Client: The target is a tail assembly chaperone, with this sequence: MALLSKDQINSADDRKWEDVDVPEWHGEVRLLGLTGTERDAYEASFILLGPKGNPIGRNLKDIRAKLLVKCLVDENFERIYTDAETKDVGKKSGAVIDRLYDKAKALSGISEDAAAAKAGNSERGQNEGSTSDSPPTSD

The starting minibinder is: SDYEEYLEEFGKMYETLRKEYSNEEIIEILEKLVEEAKKDDDDDGLYYYVLKDFYEKVRRILQ

Modelled complex:
Amino acid sequence: MALLSKDQINSADDRKWEDVDVPEWHGEVRLLGLTGTERDAYEASFILLGPKGNPIGRNLKDIRAKLLVKCLVDENFERIYTDAETKDVGKKSGAVIDRLYDKAKALSGISEDAAAAKAGNSERGQNEGSTSDSPPTSD
Amino acid sequence: SDYEEYLEEFGKMYETLRKEYSNEEIIEILEKLVEEAKKDDDDDGLYYYVLKDFYEKVRRILQ
Repeated sequence: MALLSKDQINSADDRKWEDVDVPEWHGEVRLLGLTGTERDAYEASFILLGPKGNPIGRNLKDIRAKLLVKCLVDENFERIYTDAETKDVGKKSGAVIDRLYDKAKALSGISEDAAAAKAGNSERGQNEGSTSDSPPTSD
Repeated sequence: SDYEEYLEEFGKMYETLRKEYSNEEIIEILEKLVEEAKKDDDDDGLYYYVLKDFYEKVRRILQ
């Protein structure tokens, strides 16, 4: 298998997406994963910096809805929410938001939250960010 | 739950701060974060209140 040229890389359609059934909303939604640049910017936007300029933590407010407004697209793969509408998405059922958020993270290549892995009820990540040794099949 | 996730994140932040800052600096950093969270809070205020409670406990321990 030969290495890809710049033109081949640039023209490759490599964005992951998934149509997800949402019975609570009586339909389905389409999630489009973020580009690498969008993902990096999204993750960086939560970082809290100390006076020395080093990371000290993360601002976790609304992070689920903030991702979903960027990933929810229509049949033409155009966003259906703007960043300004994050609060509208955040008002939806927390259980639905969590399910869609997990899928949006996977489609975007975003690492699982260590807190969720540490919650310990997972069929997935366990202690200390263990990768998916969870047996579950598909959802 | 969200508040458990917030508490866990704040605990990690505290451990990081303890490695690099004096007690007085930690109190000042957290106080500024609480003030910023108050400005950003628009609905139920859960993040703000959990952070504020955390800050007050830390201040009591470090002062």

Consultant: All structures and binding effects here are calculated, and only experiments could confirm them.

Client: What does p.Glu5Leu/p.Leu17Met do to the binder?

Consultant: Predicted affinity increases, and this mutant becomes the working design. In the binder's first helix, position 5 trades a salt bridge with the target's Arg64 for nonpolar contact with its Leu60, while Met17 rests against target Ile56 as leucine did. Binder Asp42 loses its salt bridges to target Lys61 and Lys87. Covering Leu60 may outweigh those losses, though neither change is isolated.

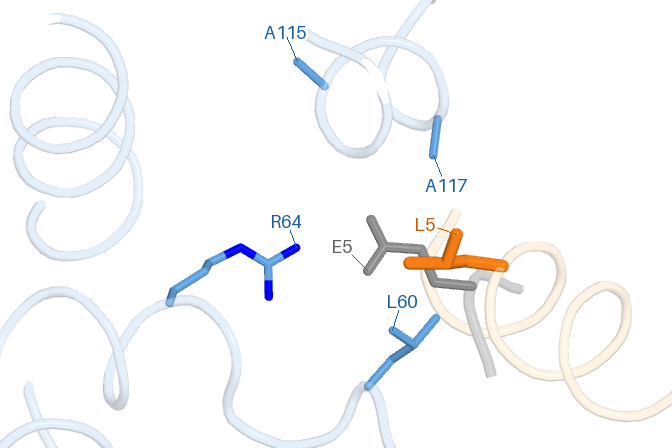
The p.Glu5Leu site near target Leu60 and Arg64, with the old side chain gray, the new one orange and target residues blue. Each close-up shows one of several predicted models, with close polar atoms joined by dashes; the text goes by what most predictions agree on, which may be fewer bonds.

Client: And p.Asp2Arg/p.Tyr21Gln/p.Asp40Asn?

Consultant: It is strongly disfavored by the calculation, which finds no reliable binding arrangement. In the working design, binder Asp2 and Asp40 form salt bridges with target Arg64 and Lys87, respectively, and the loop residue Tyr21 lies against target Pro51 and Lys52. Reversing one charge, neutralizing another and removing a ring could each contribute.

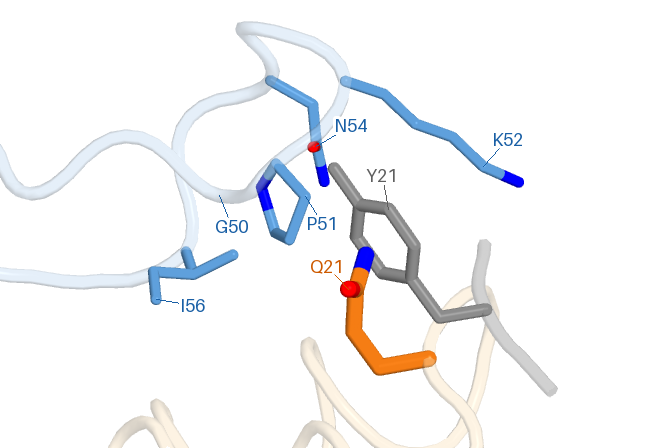
The p.Tyr21Gln site beside target Pro51, Lys52 and Asn54.

Client: How does p.Gly11Pro/p.Lys39Glu/p.Asp43Glu fare?

Consultant: It is a poorer predicted binder. Positions 11 and 39 have no lasting target contact before or after. In a binder loop, Asp43 pairs with target Lys61, whereas Glu43 only grazes target Lys91. Binder Leu5 also loses target Leu60, perhaps because proline, lacking a backbone amide hydrogen, distorts the first helix.

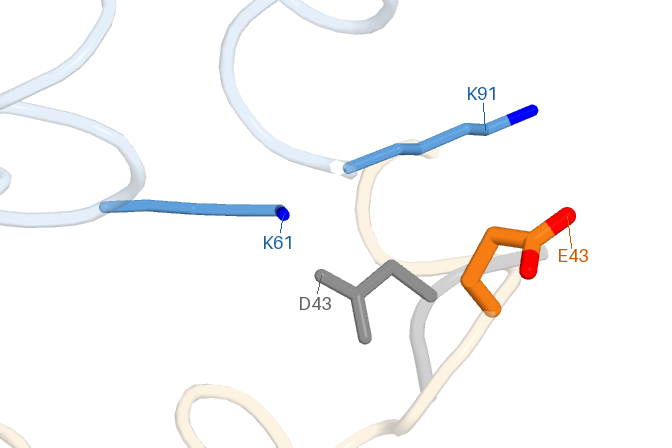
The p.Asp43Glu site with target Lys61 and Lys91.

Client: What about p.Leu5Phe/p.Glu20Lys?

Consultant: Predicted affinity decreases sharply. Phe5 keeps the target's Leu60 and also reaches its Ile63, Asp113 and Ala116. Lys20 retains a backbone hydrogen bond to target Lys52 and touches target Asn54, but loses glutamate's hydrogen bond to that asparagine. The ring may fit awkwardly, or a positive charge may be unwelcome beside Lys52. Broader contact alone does not ensure a better prediction.

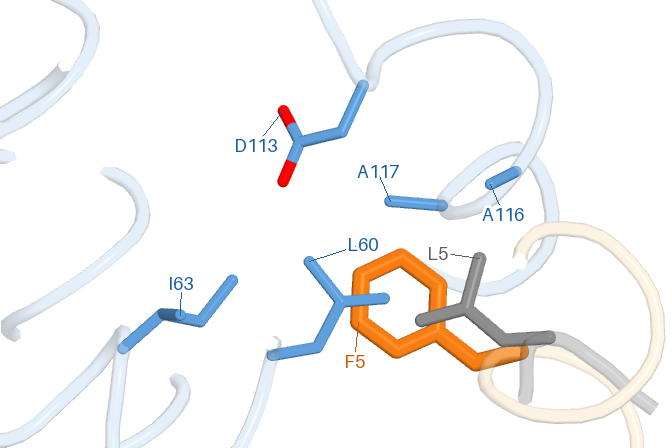
The p.Leu5Phe site among target Leu60, Ile63, Asp113 and Ala116.

Client: What happens with p.Glu9Met/p.Thr16Leu?

Consultant: The pair is predicted to impair binding severely, leaving no dependable model of the complex. Binder Glu9 normally forms a salt bridge with target Arg58, hydrogen bonds to its backbone and lies against target Leu60. Methionine cannot replace that charged group, which is a plausible cause, although replacing Thr16 next to target Ile56 may matter too.

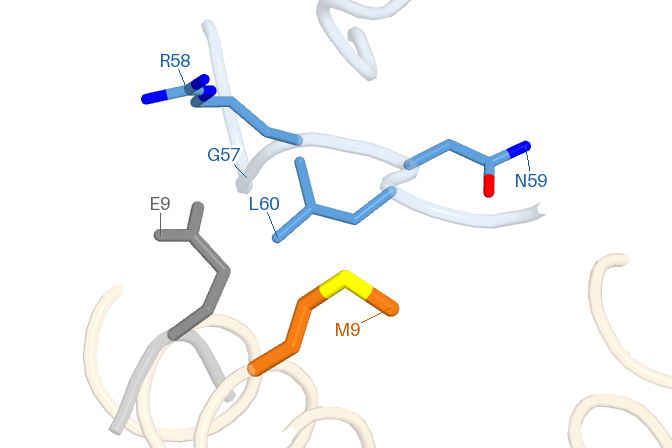
The p.Glu9Met site beside target Arg58 and Leu60.

Client: And p.Asp2Met/p.Asp40Ser/p.Tyr47Glu?

Consultant: This is a much poorer predicted binder. Met2 still touches target Arg64 but cannot form a salt bridge. Ser40, in the second helix, loses the bridge to target Lys87 and only skims target Lys61. In the third helix, Tyr47 lies against the target's Asn59 and Lys61 and hydrogen bonds to Asn59, while Glu47 hardly reaches either. Binder Asp42 also ends up near the like-charged target Asp62, so the damage is probably shared.

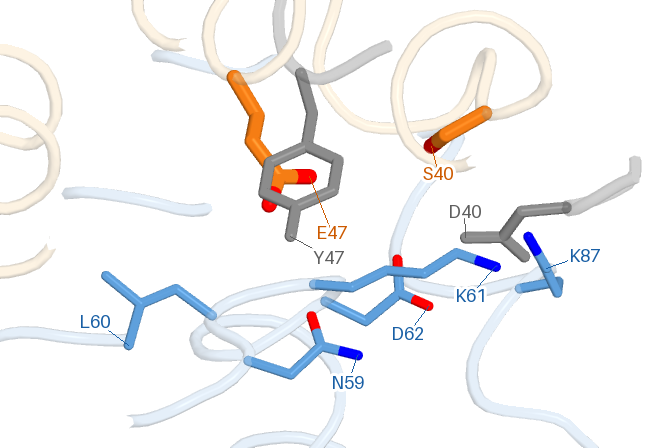
The p.Tyr47Glu and p.Asp40Ser sites near target Asn59, Lys61, Asp62 and Lys87.

Client: What does p.Asp43Gln/p.Tyr47Ser give?

Consultant: Predicted affinity decreases. Gln43 has no stable target contact, giving up the salt bridge to Lys61 along with an unfavorable approach to Asp62. Ser47 still touches target Lys61 but loses Asn59. Serine has a hydroxyl, as tyrosine does, but presumably lacks the reach to use it here.

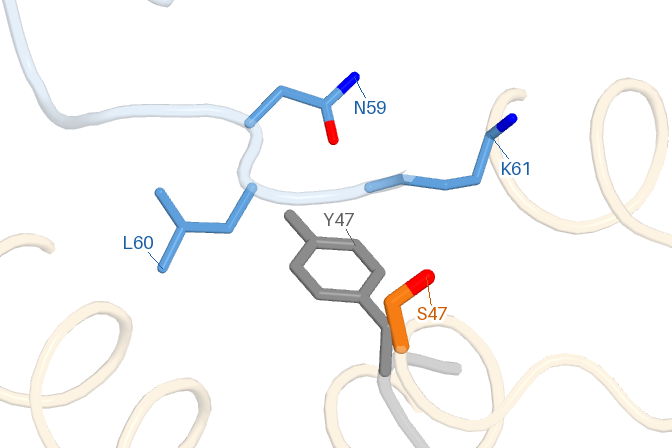
The p.Tyr47Ser site beside target Asn59 and Lys61.

Client: And p.Met13Gln/p.Asp43Gln?

Consultant: The calculation disfavors it. In the first helix, Met13 covers the target's Ile56 and Gly57. Gln13 keeps Gly57 and gains a hydrogen bond to the backbone of target Arg58, but leaves Ile56. Gln43 again loses its salt bridge, and binder Tyr47 sits less closely against target Asn59. The new hydrogen bond apparently cannot repay the combined losses.

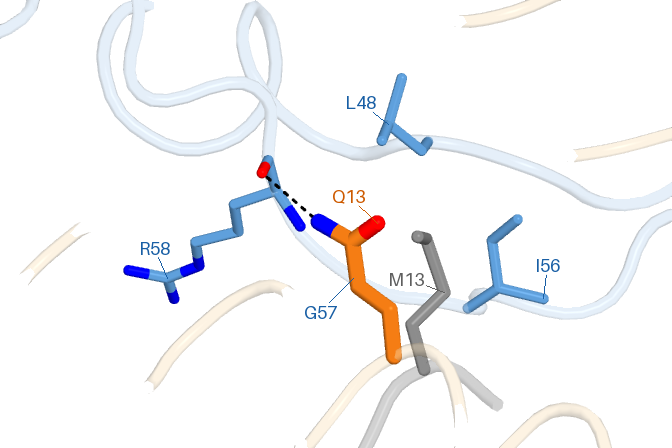
The p.Met13Gln site with target Ile56, Gly57 and Arg58.

Client: How about p.Met17Leu/p.Tyr47Met?

Consultant: These changes are predicted to impair binding. The restored Leu17 contacts target Ile56 just as methionine does. Met47 preserves contact with target Asn59 and Lys61 but lacks tyrosine's hydrogen bond to Asn59. That bond is the visible difference, though a subtler preference for Met17 remains possible.

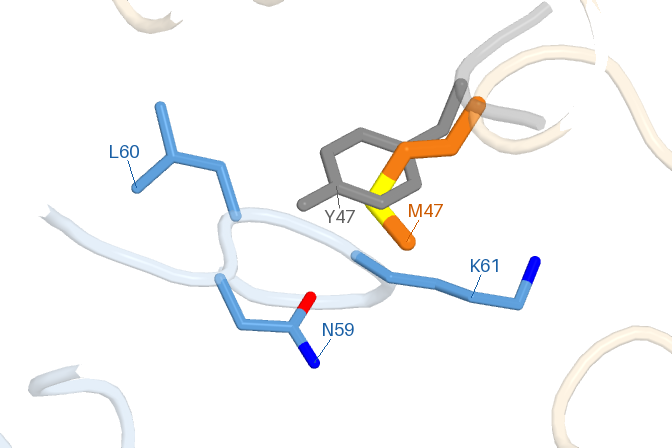
The p.Tyr47Met site next to target Asn59 and Lys61.

Client: What is the outcome for p.Ser1Met/p.Leu5Phe/p.Tyr21Gln?

Consultant: Predicted affinity decreases steeply, and the binder cannot be placed with confidence. Ser1 has no regular contact to lose, but Leu5 covers target Leu60 and Tyr21 meets target Pro51 and Lys52. Phe5 and Gln21 have each appeared in another strongly disfavored mutant, so both are suspects.

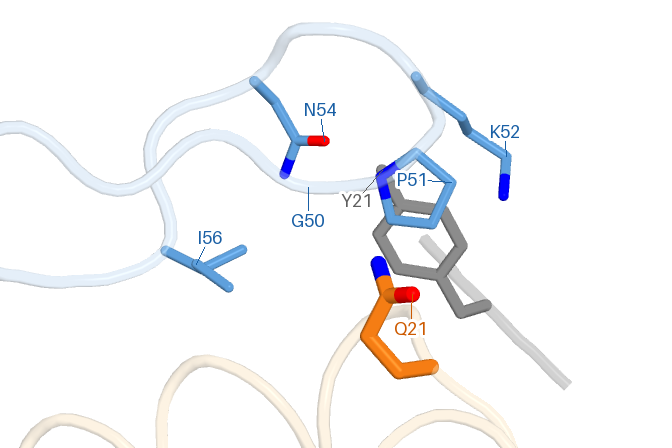
The p.Tyr21Gln site near target Pro51 and Lys52.

Client: And p.Leu5Lys/p.Ile29Tyr?

Consultant: The calculation heavily disfavors this mutant. Lys5 gives up target Leu60 and puts a positive charge near target Arg64, where repulsion is likely. In the second helix, Ile29 touches target Pro51. Tyr29 extends that contact to the target's Gly50 and Ile56 and hydrogen bonds to its Leu49 backbone, while binder Met13 loses target Gly57. The larger ring might crowd its neighbors, but its effect cannot be separated from the lysine's.

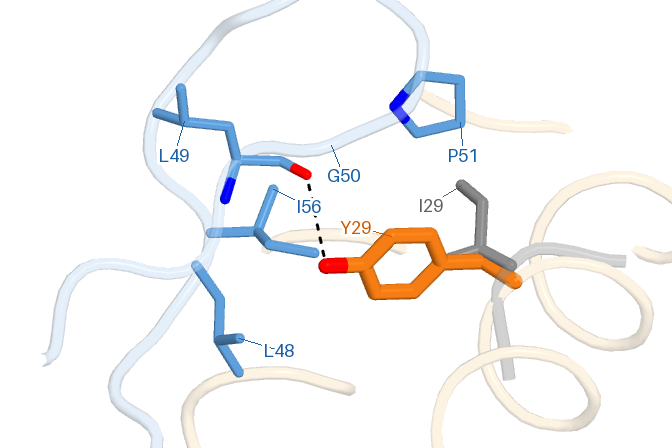
The p.Ile29Tyr site among target Leu49, Gly50, Pro51 and Ile56.

Client: What about p.Tyr3Arg/p.Glu20Gln/p.Asp41Ala?

Consultant: It is a better predicted binder and takes over as the working design. Position 3 stays clear of the target. Gln20 keeps the hydrogen bond to target Asn54 but drops the backbone bond to target Lys52. Ala41 loses aspartate's faint contact with target Lys87, which binder Asp42 now leans against. These small shifts do not clearly explain the gain.

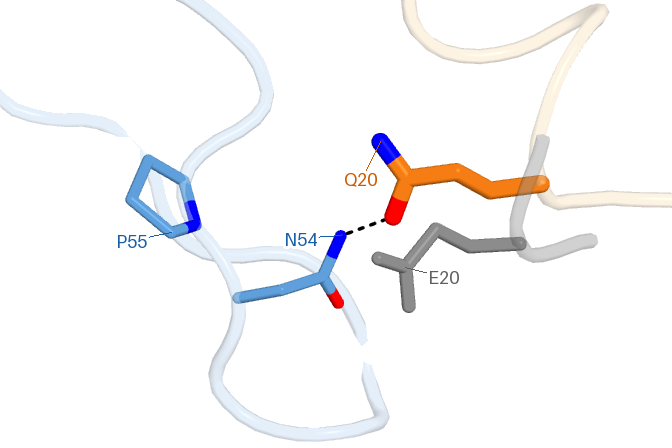
The p.Glu20Gln site beside target Asn54 and Pro55.

Client: How does p.Tyr6Asn/p.Met17Tyr compare?

Consultant: It is predicted to impair binding greatly, with no trustworthy docked structure. In the working design, Tyr6 spans the target's Leu60 and Lys61, and Met17 lies against its Ile56. A small polar asparagine would probably cover less surface, while a rigid tyrosine may not fit where leucine and methionine do.

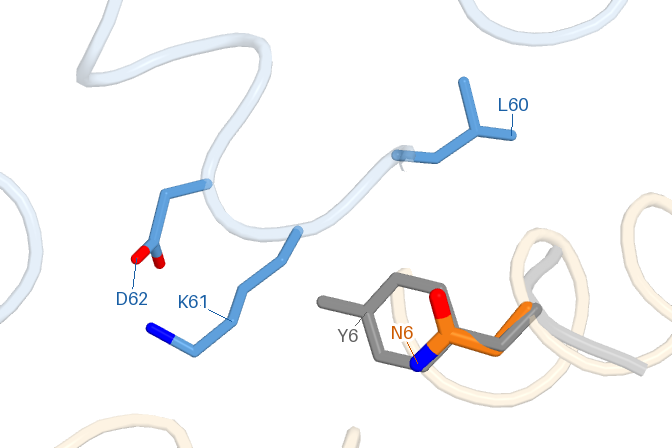
The p.Tyr6Asn site near target Leu60 and Lys61, with the mutant overlaid on the working design's pose.

Client: And p.Gln20Glu/p.Asp43Glu?

Consultant: Predicted affinity is essentially unchanged, so the working design stays. Glu20 exchanges the hydrogen bond to target Asn54 for a backbone bond to target Lys52. Position 43, no longer engaged in this design, stays free as glutamate. This suggests that position 20 accepts either residue, and that glutamine alone may not explain the earlier gain.

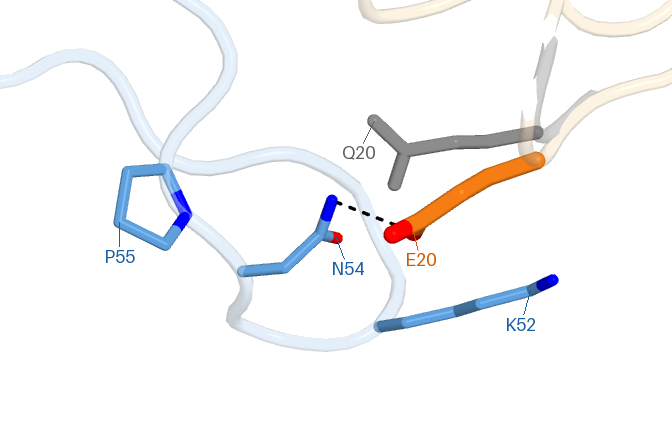
The p.Gln20Glu site with target Lys52 and Asn54.

Client: What does p.Leu5Met/p.Glu8Tyr do?

Consultant: It is favored by the calculation and becomes the working design. Met5 keeps target Leu60 and adds the target's helical Ala115, Ala116 and Ala119. Glu8 had no consistent partner, but Tyr8 settles against Ala114, Ala115 and Lys118 on that same helix. Binder Ser1 also gains a hydrogen bond to target Ala119, backbone to backbone. Small alanines leave a shallow nonpolar surface that a flexible methionine and a flat ring can plausibly cover together.

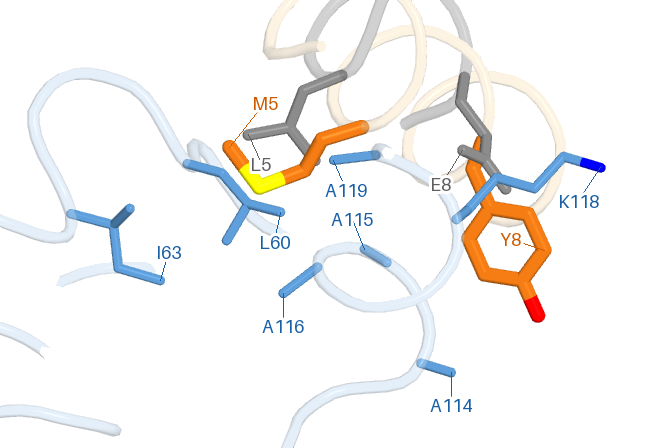
The p.Leu5Met and p.Glu8Tyr sites with target Leu60, Ala114, Ala115, Ala116, Lys118 and Ala119.

Client: And p.Met13Arg/p.Tyr21Leu/p.Asp40His?

Consultant: This is a far poorer predicted binder, and no convincing complex emerges. Arginine brings charge to where Met13 covers target Ile56 and Gly57, close to target Arg58. Leucine cannot make the hydrogen bond that Tyr21 now has with target Asn54. Histidine removes the negative charge through which Asp40 pairs with target Lys61 and Lys87. Any of these could be responsible.

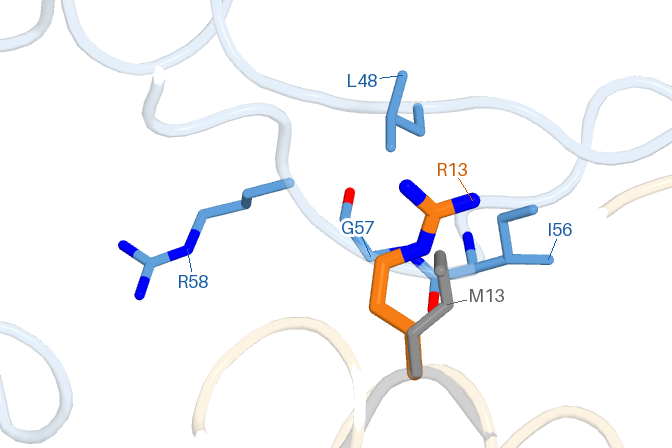
The p.Met13Arg site near target Ile56, Gly57 and Arg58, with the mutant overlaid on the working design's pose.

Client: What about p.Asp2Gly/p.Glu4Arg/p.Tyr47Phe?

Consultant: Predicted affinity decreases substantially. Gly2 loses the salt bridge to target Arg64 and may loosen the first helix, while position 4 remains marginal. Phe47 keeps contact with target Asn59 and Lys61 but has no hydroxyl for the hydrogen bond. The binder's Ser1, Met5 and Tyr8 each lose part or all of their hold on the alanine-rich target helix, and its Lys12 approaches the like-charged target Arg58. Several losses probably add up.

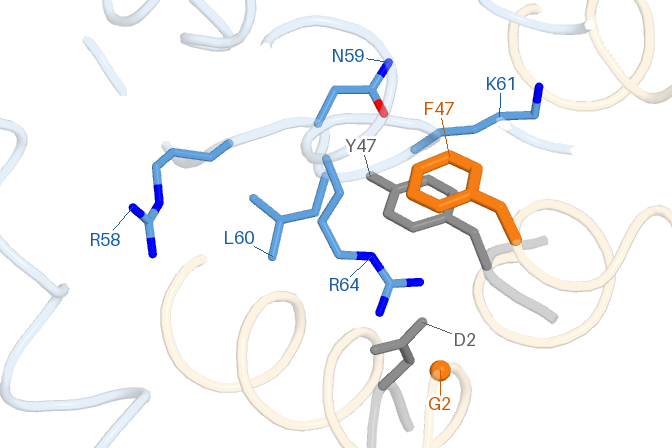
The p.Tyr47Phe and p.Asp2Gly sites with target Asn59, Lys61 and Arg64.

Client: Which design is best overall?

Consultant: The one carrying p.Tyr3Arg/p.Glu5Met/p.Glu8Tyr/p.Leu17Met/p.Glu20Gln/p.Asp41Ala. It is a far better predicted binder than the start, with a confidently modelled interface. Its sequence is: SDREMYLYEFGKMYETMRKQYSNEEIIEILEKLVEEAKKDADDDGLYYYVLKDFYEKVRRILQ

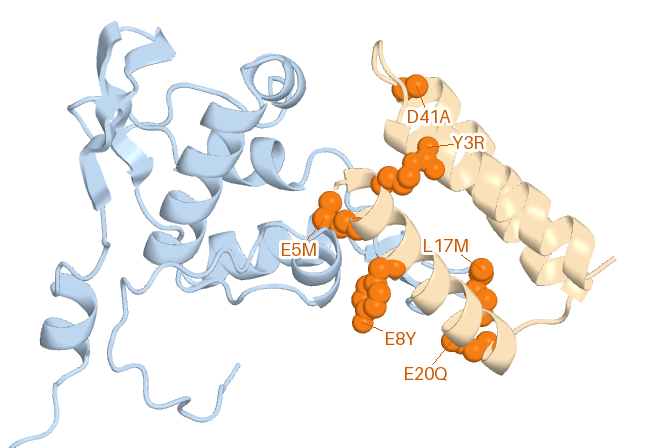
The final complex, with the target pale blue, the binder pale orange and side chains that differ from the start as orange spheres.

Client: So what does this target want from a binder?

Consultant: The predictions favor nonpolar coverage flanked by acidic side chains, although every mutant combines changes, so individual preferences are inferred. On the binder, they favor Met5 and Tyr6 over target Leu60, with Met5 and Tyr8 extending onto the alanine-rich helix. Met13, Thr16 and Met17 surround target Ile56, Tyr21 and Ile29 meet target Pro51, and Leu33 covers target Leu48.

The target's positive charges are best met by acids: binder Asp2 for Arg64, Glu9 for Arg58, and Asp40 and Asp42 for Lys61 and Lys87. Binder position 47 appears to need tyrosine, whose ring and hydroxyl both engage target Asn59, while position 20 accepts glutamine or glutamate.

The predictions argue against removing the acids at binder positions 2, 9 and 40, placing positive charges at 2, 5, 13 or 20, or putting proline in the first helix. They also discourage replacing the tyrosines at 6, 21 and 47, or introducing bulky rings at 5, 17 and 29, even where a ring touches more of the target.